Client: What is the target?

Consultant: A cyclophilin-like fold protein from an uncultured Campylobacter species, possibly just one domain of it.

Client: The target sequence is: MIIAQLNEEKFNITLENNKASAEFLTQLPLELSFSDYVHKEKIAHLEKPLSIKHTNGYAPKIGDFFYYSPWGNIGIFYEKQSPASGLVYLGKVDKKLVEKLKNTNSDFKLKIYELK

The starting design, a 73-residue minibinder, is: GLSPEEREQVLQFMRDHLERVKGALSEFSPEEREKRLEQINRMQYSVARKKGYDVSEEEFRAMLRRVFDEVMQ

Here is the predicted structure of the unmutated complex.
């Protein structure tokens, strides 16, 4: 089980069963600094880029946990966004975290770790 | 300097990203779009330098401005 911890609050992340998500899992635990992007996404730089280099992308949905290969960042969509090449689906975050992110106007840190 | 092939690769890199966020950028005032374009420039230029493109930040910014204007019309 994957936890995203915002201060004292803990939220579940459900990872997809795919190669990119499995690679991301091997990097846990992480503490990442997130910032807003275009009022649609909260994004954080991933120091160790995932190995996937080229992707046709997908159509994102609110709550999606993703990797954007051109920039090497992970992120969370909290508003509707267009499909794009370079987007890699990693899974979904808890709806309660999505609601908190919609109302967050400043940078924040998430601790992301596996609870075995 | 960029070769003609490298220049097209950089332009396509810019277009691909800007097409991704065009809808979101359209929701901002012109002034706020300019602030977001500067953020995009810093990220895109950082990636281009890491990929080994030999381009000055000044030239890169000018290229991005032209692509931005084309995409946003």
């Amino acid at each position: 089980m994957i936890i995203a911890q915002l201060n004292e609050e803990k939220f579940n992340i459900t990872l997809e069963n795919n190669k990119a998500s499995a690679e991301f899992l091997t990097q846990l635990p992480l503490e990442l600094s997130f910032s807003d992007y275009v009022h649609k996404e909260k994004i954080a730089h991933l120091e160790k880029p995932l190995s996937i280099k080229h992707t046709n992308g997908y159509a994102p949905k609110i709550g999606d946990f993703f990797y954007y290969s051109p920039w090497g960042n992970i992120g969370i969509f909290y508003e509707k966004q267009s499909p794009a090449s370079g987007l890699v689906y990693l899974g979904k975050v808890d709806k309660k975290l999505v609601e908190k992110l919609k109302n967050t106007n400043s940078d924040f840190k998430l601790k992301i770790y596996e609870l075995k | 300097g960029l070769s003609p092939e490298e220049r097209e690769q950089v332009l396509q890199f810019m277009r691909d990203h800007l097409e991704r966020v065009k809808g979101a950028l359209s929701e901002f005032s012109p002034e706020e779009r300019e602030k977001r374009l500067e953020q995009i420039n810093r990220m895109q230029y950082s990636v281009a330098r890491k990929k080994g493109y030999d381009v000055s930040e000044e030239e890169f910014r000018a290229m991005l401005r032209r692509v931005f204007d084309e995409v946003m019309q």

Where do they meet?

Consultant: The binder's first two helices lie against target strands carrying Y37, K40, E41 and Y68, and loops carrying V38, H39 and W71. All structures and outcomes here are computed, not measured.

Client: Binder H17, in helix 1, hydrogen-bonds to target Y37 and Y68 and packs against both and W71. Does the binder attach better after H17->D?

Consultant: No, it is predicted to attach less well. D17 keeps the Y37 bond and touches W71 but loses Y68, perhaps because aspartate is too short to replace the ring. The starting design remains our template, the best so far.

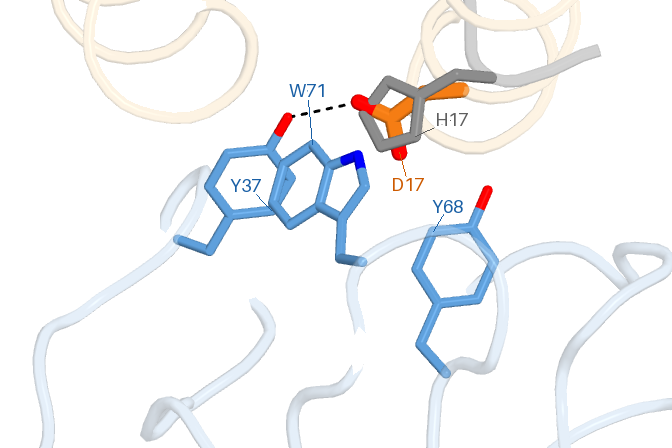
H17->D beside target Y37, Y68 and W71, with the old side chain gray, the new orange and target residues blue. The close-ups each come from a single predicted structure, whose polar contacts are dashed; the discussion ignores those that don't recur across predictions.

Client: In that same aromatic cluster, is the effect of H17->M on affinity positive, negative or null?

Consultant: Negative, by prediction. M17 touches all three rings and has a backbone hydrogen bond to Y37, but its side chain probably cannot replace histidine's polar contacts.

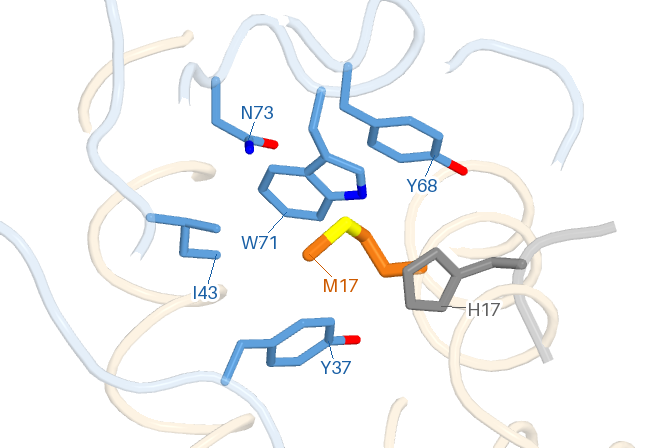
H17->M with target Y37, Y68 and W71.

Client: Binder M14, in helix 1, has no steady target contact, while M43, in helix 2, rests against target W71. Should we expect improvement from M14->Q with M43->L?

Consultant: No, expect a large decline. Q14 stays off the target, L43 touches Y37 and W71, and binder Q44 loses its hydrogen bond to W71. A polar residue at 14 might disturb the binder's own packing, but this design cannot separate the swaps.

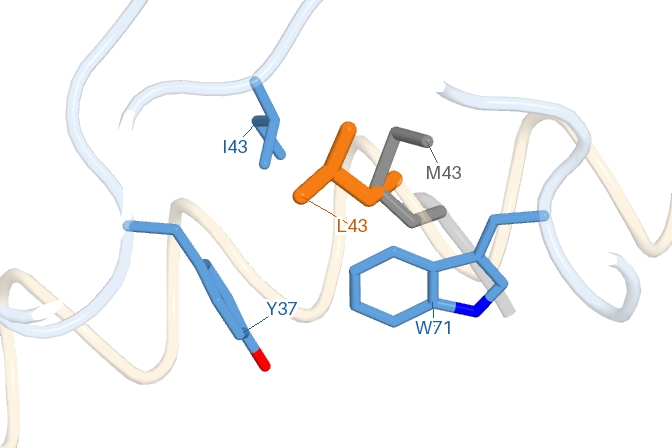
M43->L with target Y37, I43 and W71.

Client: Binder F13, in helix 1, only grazes target P70. Is F13->V favourable, together with H17->S in the aromatic cluster?

Consultant: Strongly unfavourable in the prediction, with no reliable bound arrangement. Both side chains shrink, which may leave too little surface against the target's rings.

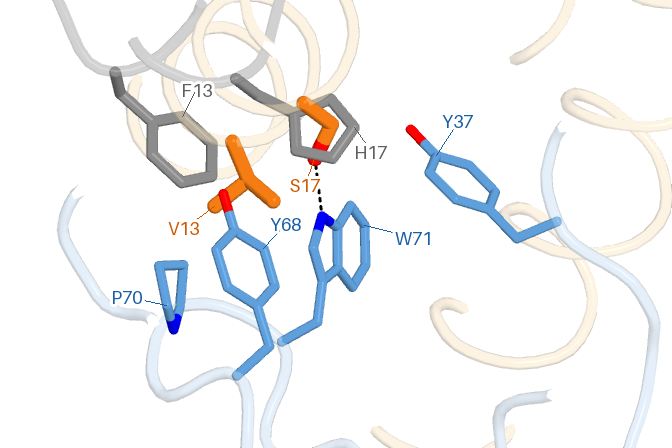
F13->V and H17->S with target Y37, Y68, P70 and W71.

Client: Binder A24, in helix 1, nestles against target V38 and K40. Does A24->S damage binding?

Consultant: It does; predicted binding suffers badly, and the binder's placement becomes uncertain. A hydroxyl may be unwelcome against valine, and serine also favors helices less than alanine does.

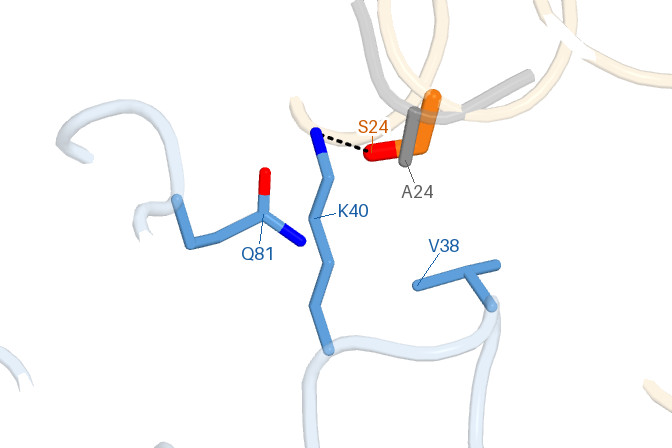
A24->S with target V38, K40 and Q81.

Client: Binder F28, in a loop, covers target V38 and H39, and Q39, in helix 2, touches target Y37. Does F28->S with Q39->W improve attachment?

Consultant: No, modelled attachment is far poorer, with no dependable docking. Removing a hydrophobic cover or crowding Y37 with tryptophan could each be responsible.

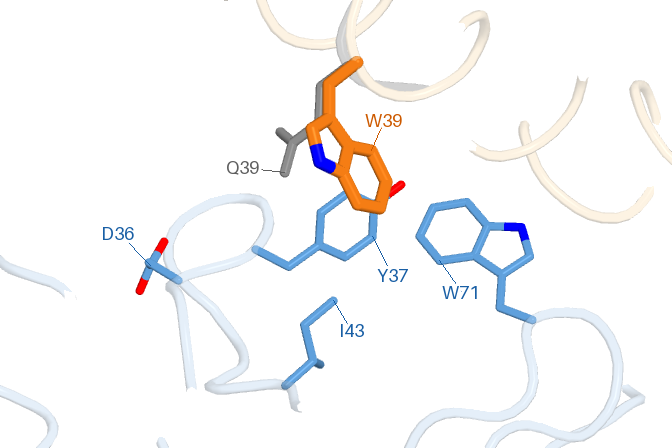
Q39->W laid onto the earlier design's pose, with target D36, Y37, I43 and W71.

Client: Back at binder H17, among target Y37, Y68 and W71, what effect does H17->Y have on affinity?

Consultant: A strongly negative one is predicted, and no convincing complex emerges. Tyrosine is aromatic too, but may be too long for the space between those rings.

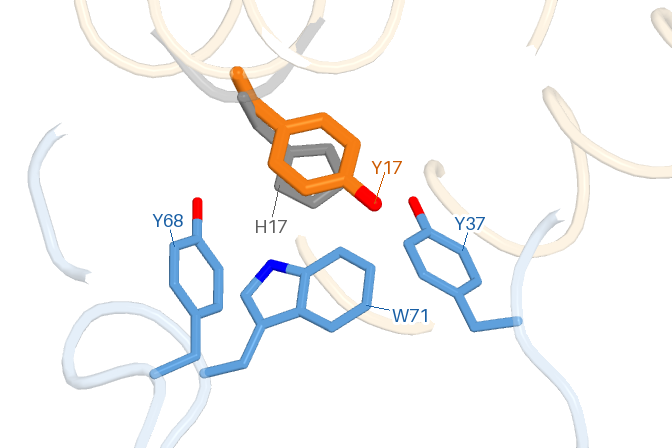
H17->Y laid onto the earlier design's pose, with target Y37, Y68 and W71.

Client: Binder Q44, in helix 2, both hydrogen-bonds to and lies against target W71. Should Q44->R improve the binder?

Consultant: No, expect a steep decline, with no trustworthy placement. Glutamine can accept a hydrogen bond from tryptophan's ring NH; the longer, positive arginine side chain cannot, which may be the trouble.

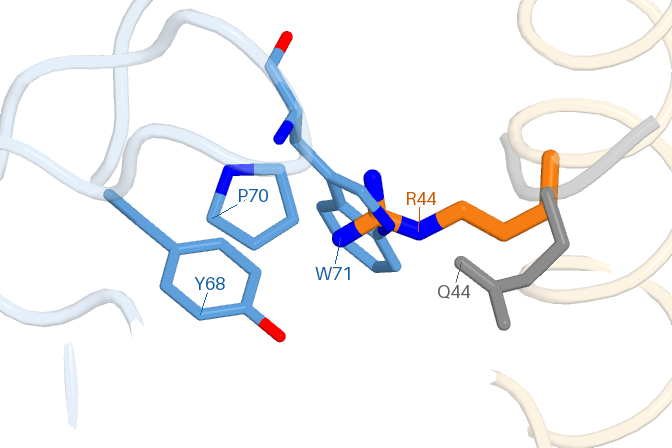
Q44->R laid onto the earlier design's pose, with target Y68, P70 and W71.

Client: Take binder F13 alone, with its faint touch on target P70. Is F13->H favourable or unfavourable?

Consultant: Very unfavourable, as computed, and the binding position is unresolved. So faint a contact doesn't explain that, though a large nonpolar ring here may support the binder's own structure.

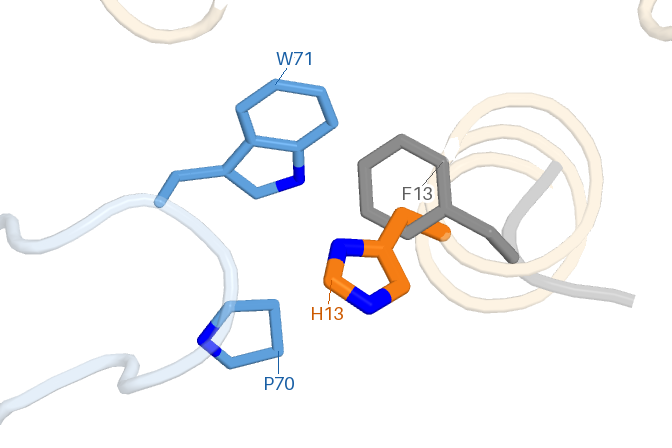
F13->H with target P70 and W71.

Client: Does A24->K damage binding, where the binder's alanine meets target V38 and K40?

Consultant: It does, severely, in the prediction, which finds no settled complex. Lysine brings bulk and a positive charge next to K40. Taken with serine, this suggests the spot needs something both small and nonpolar.

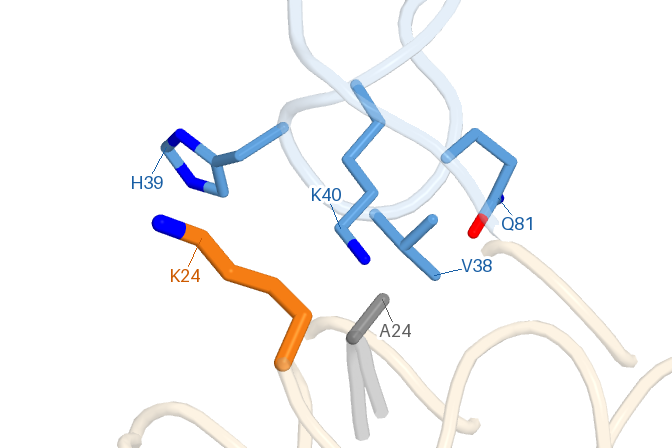
A24->K with target V38, H39, K40 and Q81.

Client: Binder R20, in helix 1, forms a salt bridge with target E41 and touches Y68 and A84. Is attachment better with R20->W, plus H17->S in the aromatic cluster?

Consultant: No, it is predicted to be much weaker. S17 hydrogen-bonds to Y68 and W71, while W20 hydrogen-bonds to S82 and reaches Y68, F77, Q81, A84 and L87. But the E41 salt bridge goes, as does the one between binder E27 and target K40. The new packing apparently cannot compensate, though neither swap is isolated.

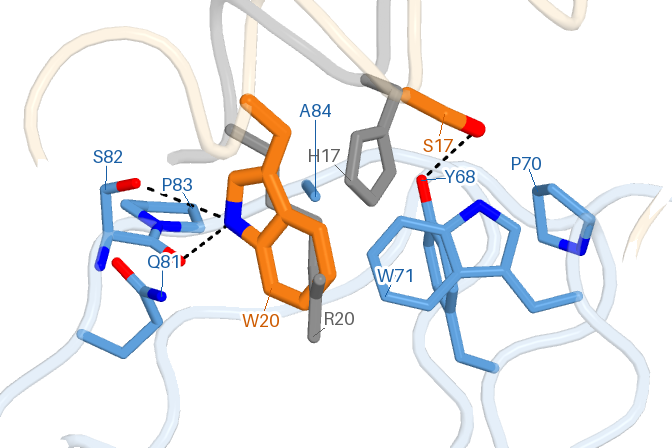
R20->W and H17->S with target Y68, W71, Q81, S82 and A84.

Client: Binder R36, in helix 2, hydrogen-bonds to target H39. Is the effect of R36->Q positive, negative or null?

Consultant: Positive for predicted affinity. Q36 hydrogen-bonds to the backbone of target V38 and rests against that residue. A shorter, neutral side chain may fit this loop better, especially with the target's positive K40 nearby. This design becomes the template.

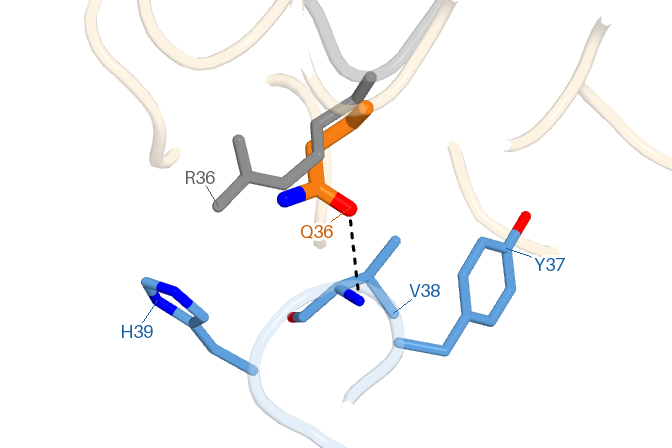
R36->Q with target Y37, V38 and H39.

Client: On that template, should we expect improvement from Q44->G, where the binder's glutamine engages target W71?

Consultant: No, expect a decline. G44 has no steady target contact, and binder Q36 stops packing against V38. Glycine gives up the grip on W71 and may loosen helix 2.

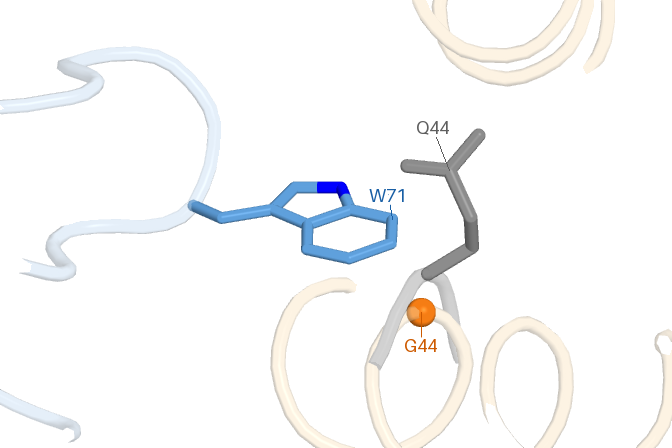
Q44->G with target W71.

Client: Binder H17 still contacts target Y37, Y68 and W71. With Q36 present, is H17->D favourable or unfavourable?

Consultant: Neither; it looks neutral in the prediction. D17 bonds to Y37 and touches Y37 and W71. Binder V21 and L25 gain contact with V38, perhaps offsetting the loss of Y68, and Q36 switches from V38 to H39. The template keeps H17.

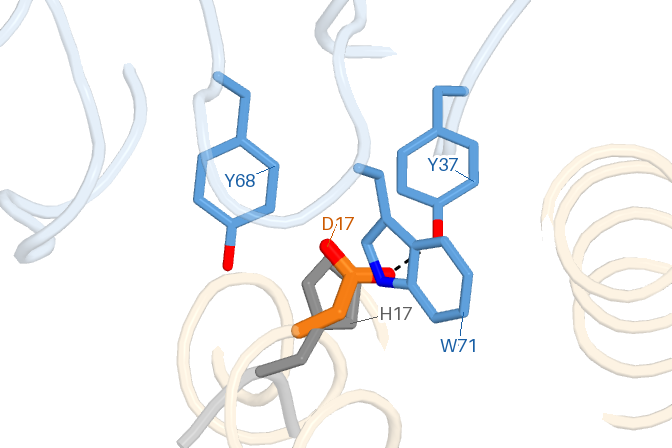
H17->D with target Y37, Y68 and W71.

Client: Binder M43 leans on target W71, and F60, in helix 3, has no steady target contact. Does M43->L with F60->Y damage binding?

Consultant: It doesn't; predicted binding improves. L43 still meets W71 and Y60 stays off the target, so the contacts don't explain the gain, and neither swap gets sole credit. Leucine evidently can be accommodated, which casts some suspicion on M14->Q earlier. Both swaps join Q36 in the template.

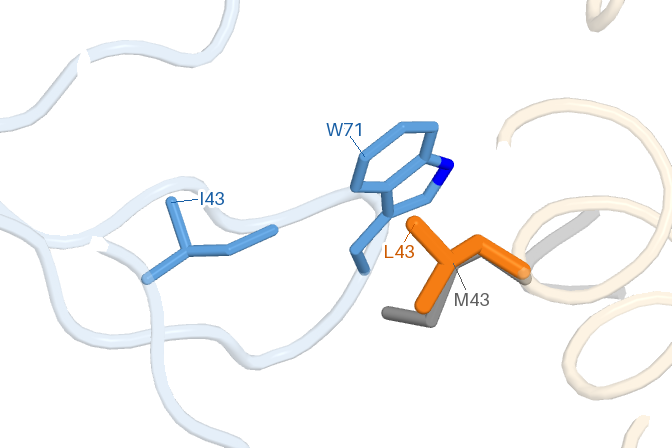
M43->L with target I43 and W71.

Client: Does the binder attach better if Q44->M replaces that hydrogen-bonding glutamine beside target W71?

Consultant: No, far less well, as modelled. M44 touches W71 without the hydrogen bond. Binder H17 and R20 stop packing against Y68, and V21 against Y37. Alongside arginine and glycine, this suggests glutamine's amide helps position the binder.

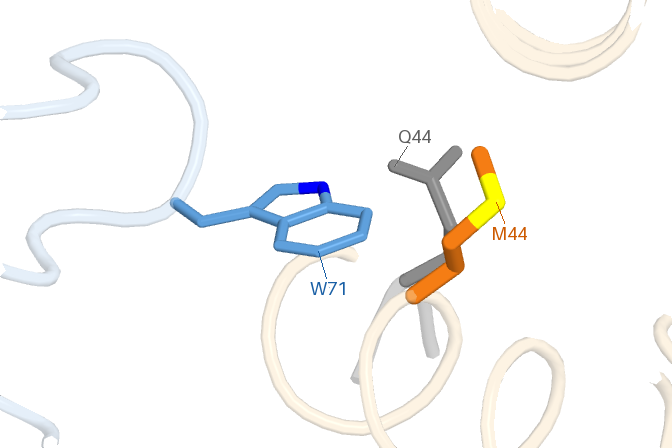
Q44->M with target W71.

Client: With Q36, L43 and Y60 in place, what is the effect of H17->D, again at target Y37, Y68 and W71?

Consultant: Positive, by prediction. D17 bonds to Y37 and touches Y37 and W71. Binder F13 now reaches W71, V21 meets V38, and Q36 bonds to H39, although L43's contact and Q44's bond with W71 go. The smaller aspartate may let helix 1 settle differently. The same swap has been harmful, neutral and helpful in the predictions, so its value seems to depend on the rest of the binder. It is carried forward.

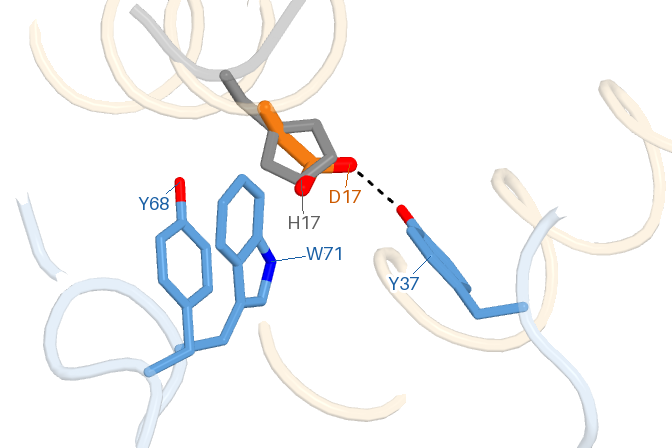
H17->D with target Y37, Y68 and W71.

Client: Which design is best overall?

Consultant: That last one, combining H17->D, R36->Q, M43->L and F60->Y. It is predicted to bind far better than the start, with a confidently modelled interface.

Its sequence is: GLSPEEREQVLQFMRDDLERVKGALSEFSPEEREKQLEQINRLQYSVARKKGYDVSEEEYRAMLRRVFDEVMQ

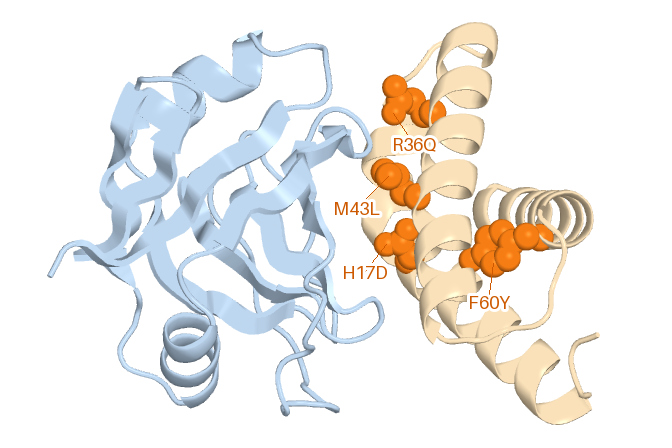
The final complex, target pale blue and binder pale orange, with side chains that differ from the start as orange spheres.

Client: So what does this target want from a binder?

Consultant: The predictions favor nonpolar packing around target Y37, V38 and W71, combined with compact hydrogen-bonding groups. Binder F13, V21, L25, F28, I40, L43 and V47 supply the packing, with a small alanine at 24. D17 and Q44 both hydrogen-bond to Y37 in the final model, and Q44 still lies against W71. Aspartate at 17 is preferred only with the other retained swaps; histidine does as well or better without the full set. A neutral glutamine at 36 suits the V38 and H39 loop.

Salt bridges complete the interface: binder R20 with target E41, E27 with K40, and R42 with D107, although none is tested in isolation. The predictions argue against tyrosine or methionine at 17, serine or lysine at 24, histidine at 13, and arginine, glycine or methionine at 44. They also caution against judging a swap only by the new contacts it makes.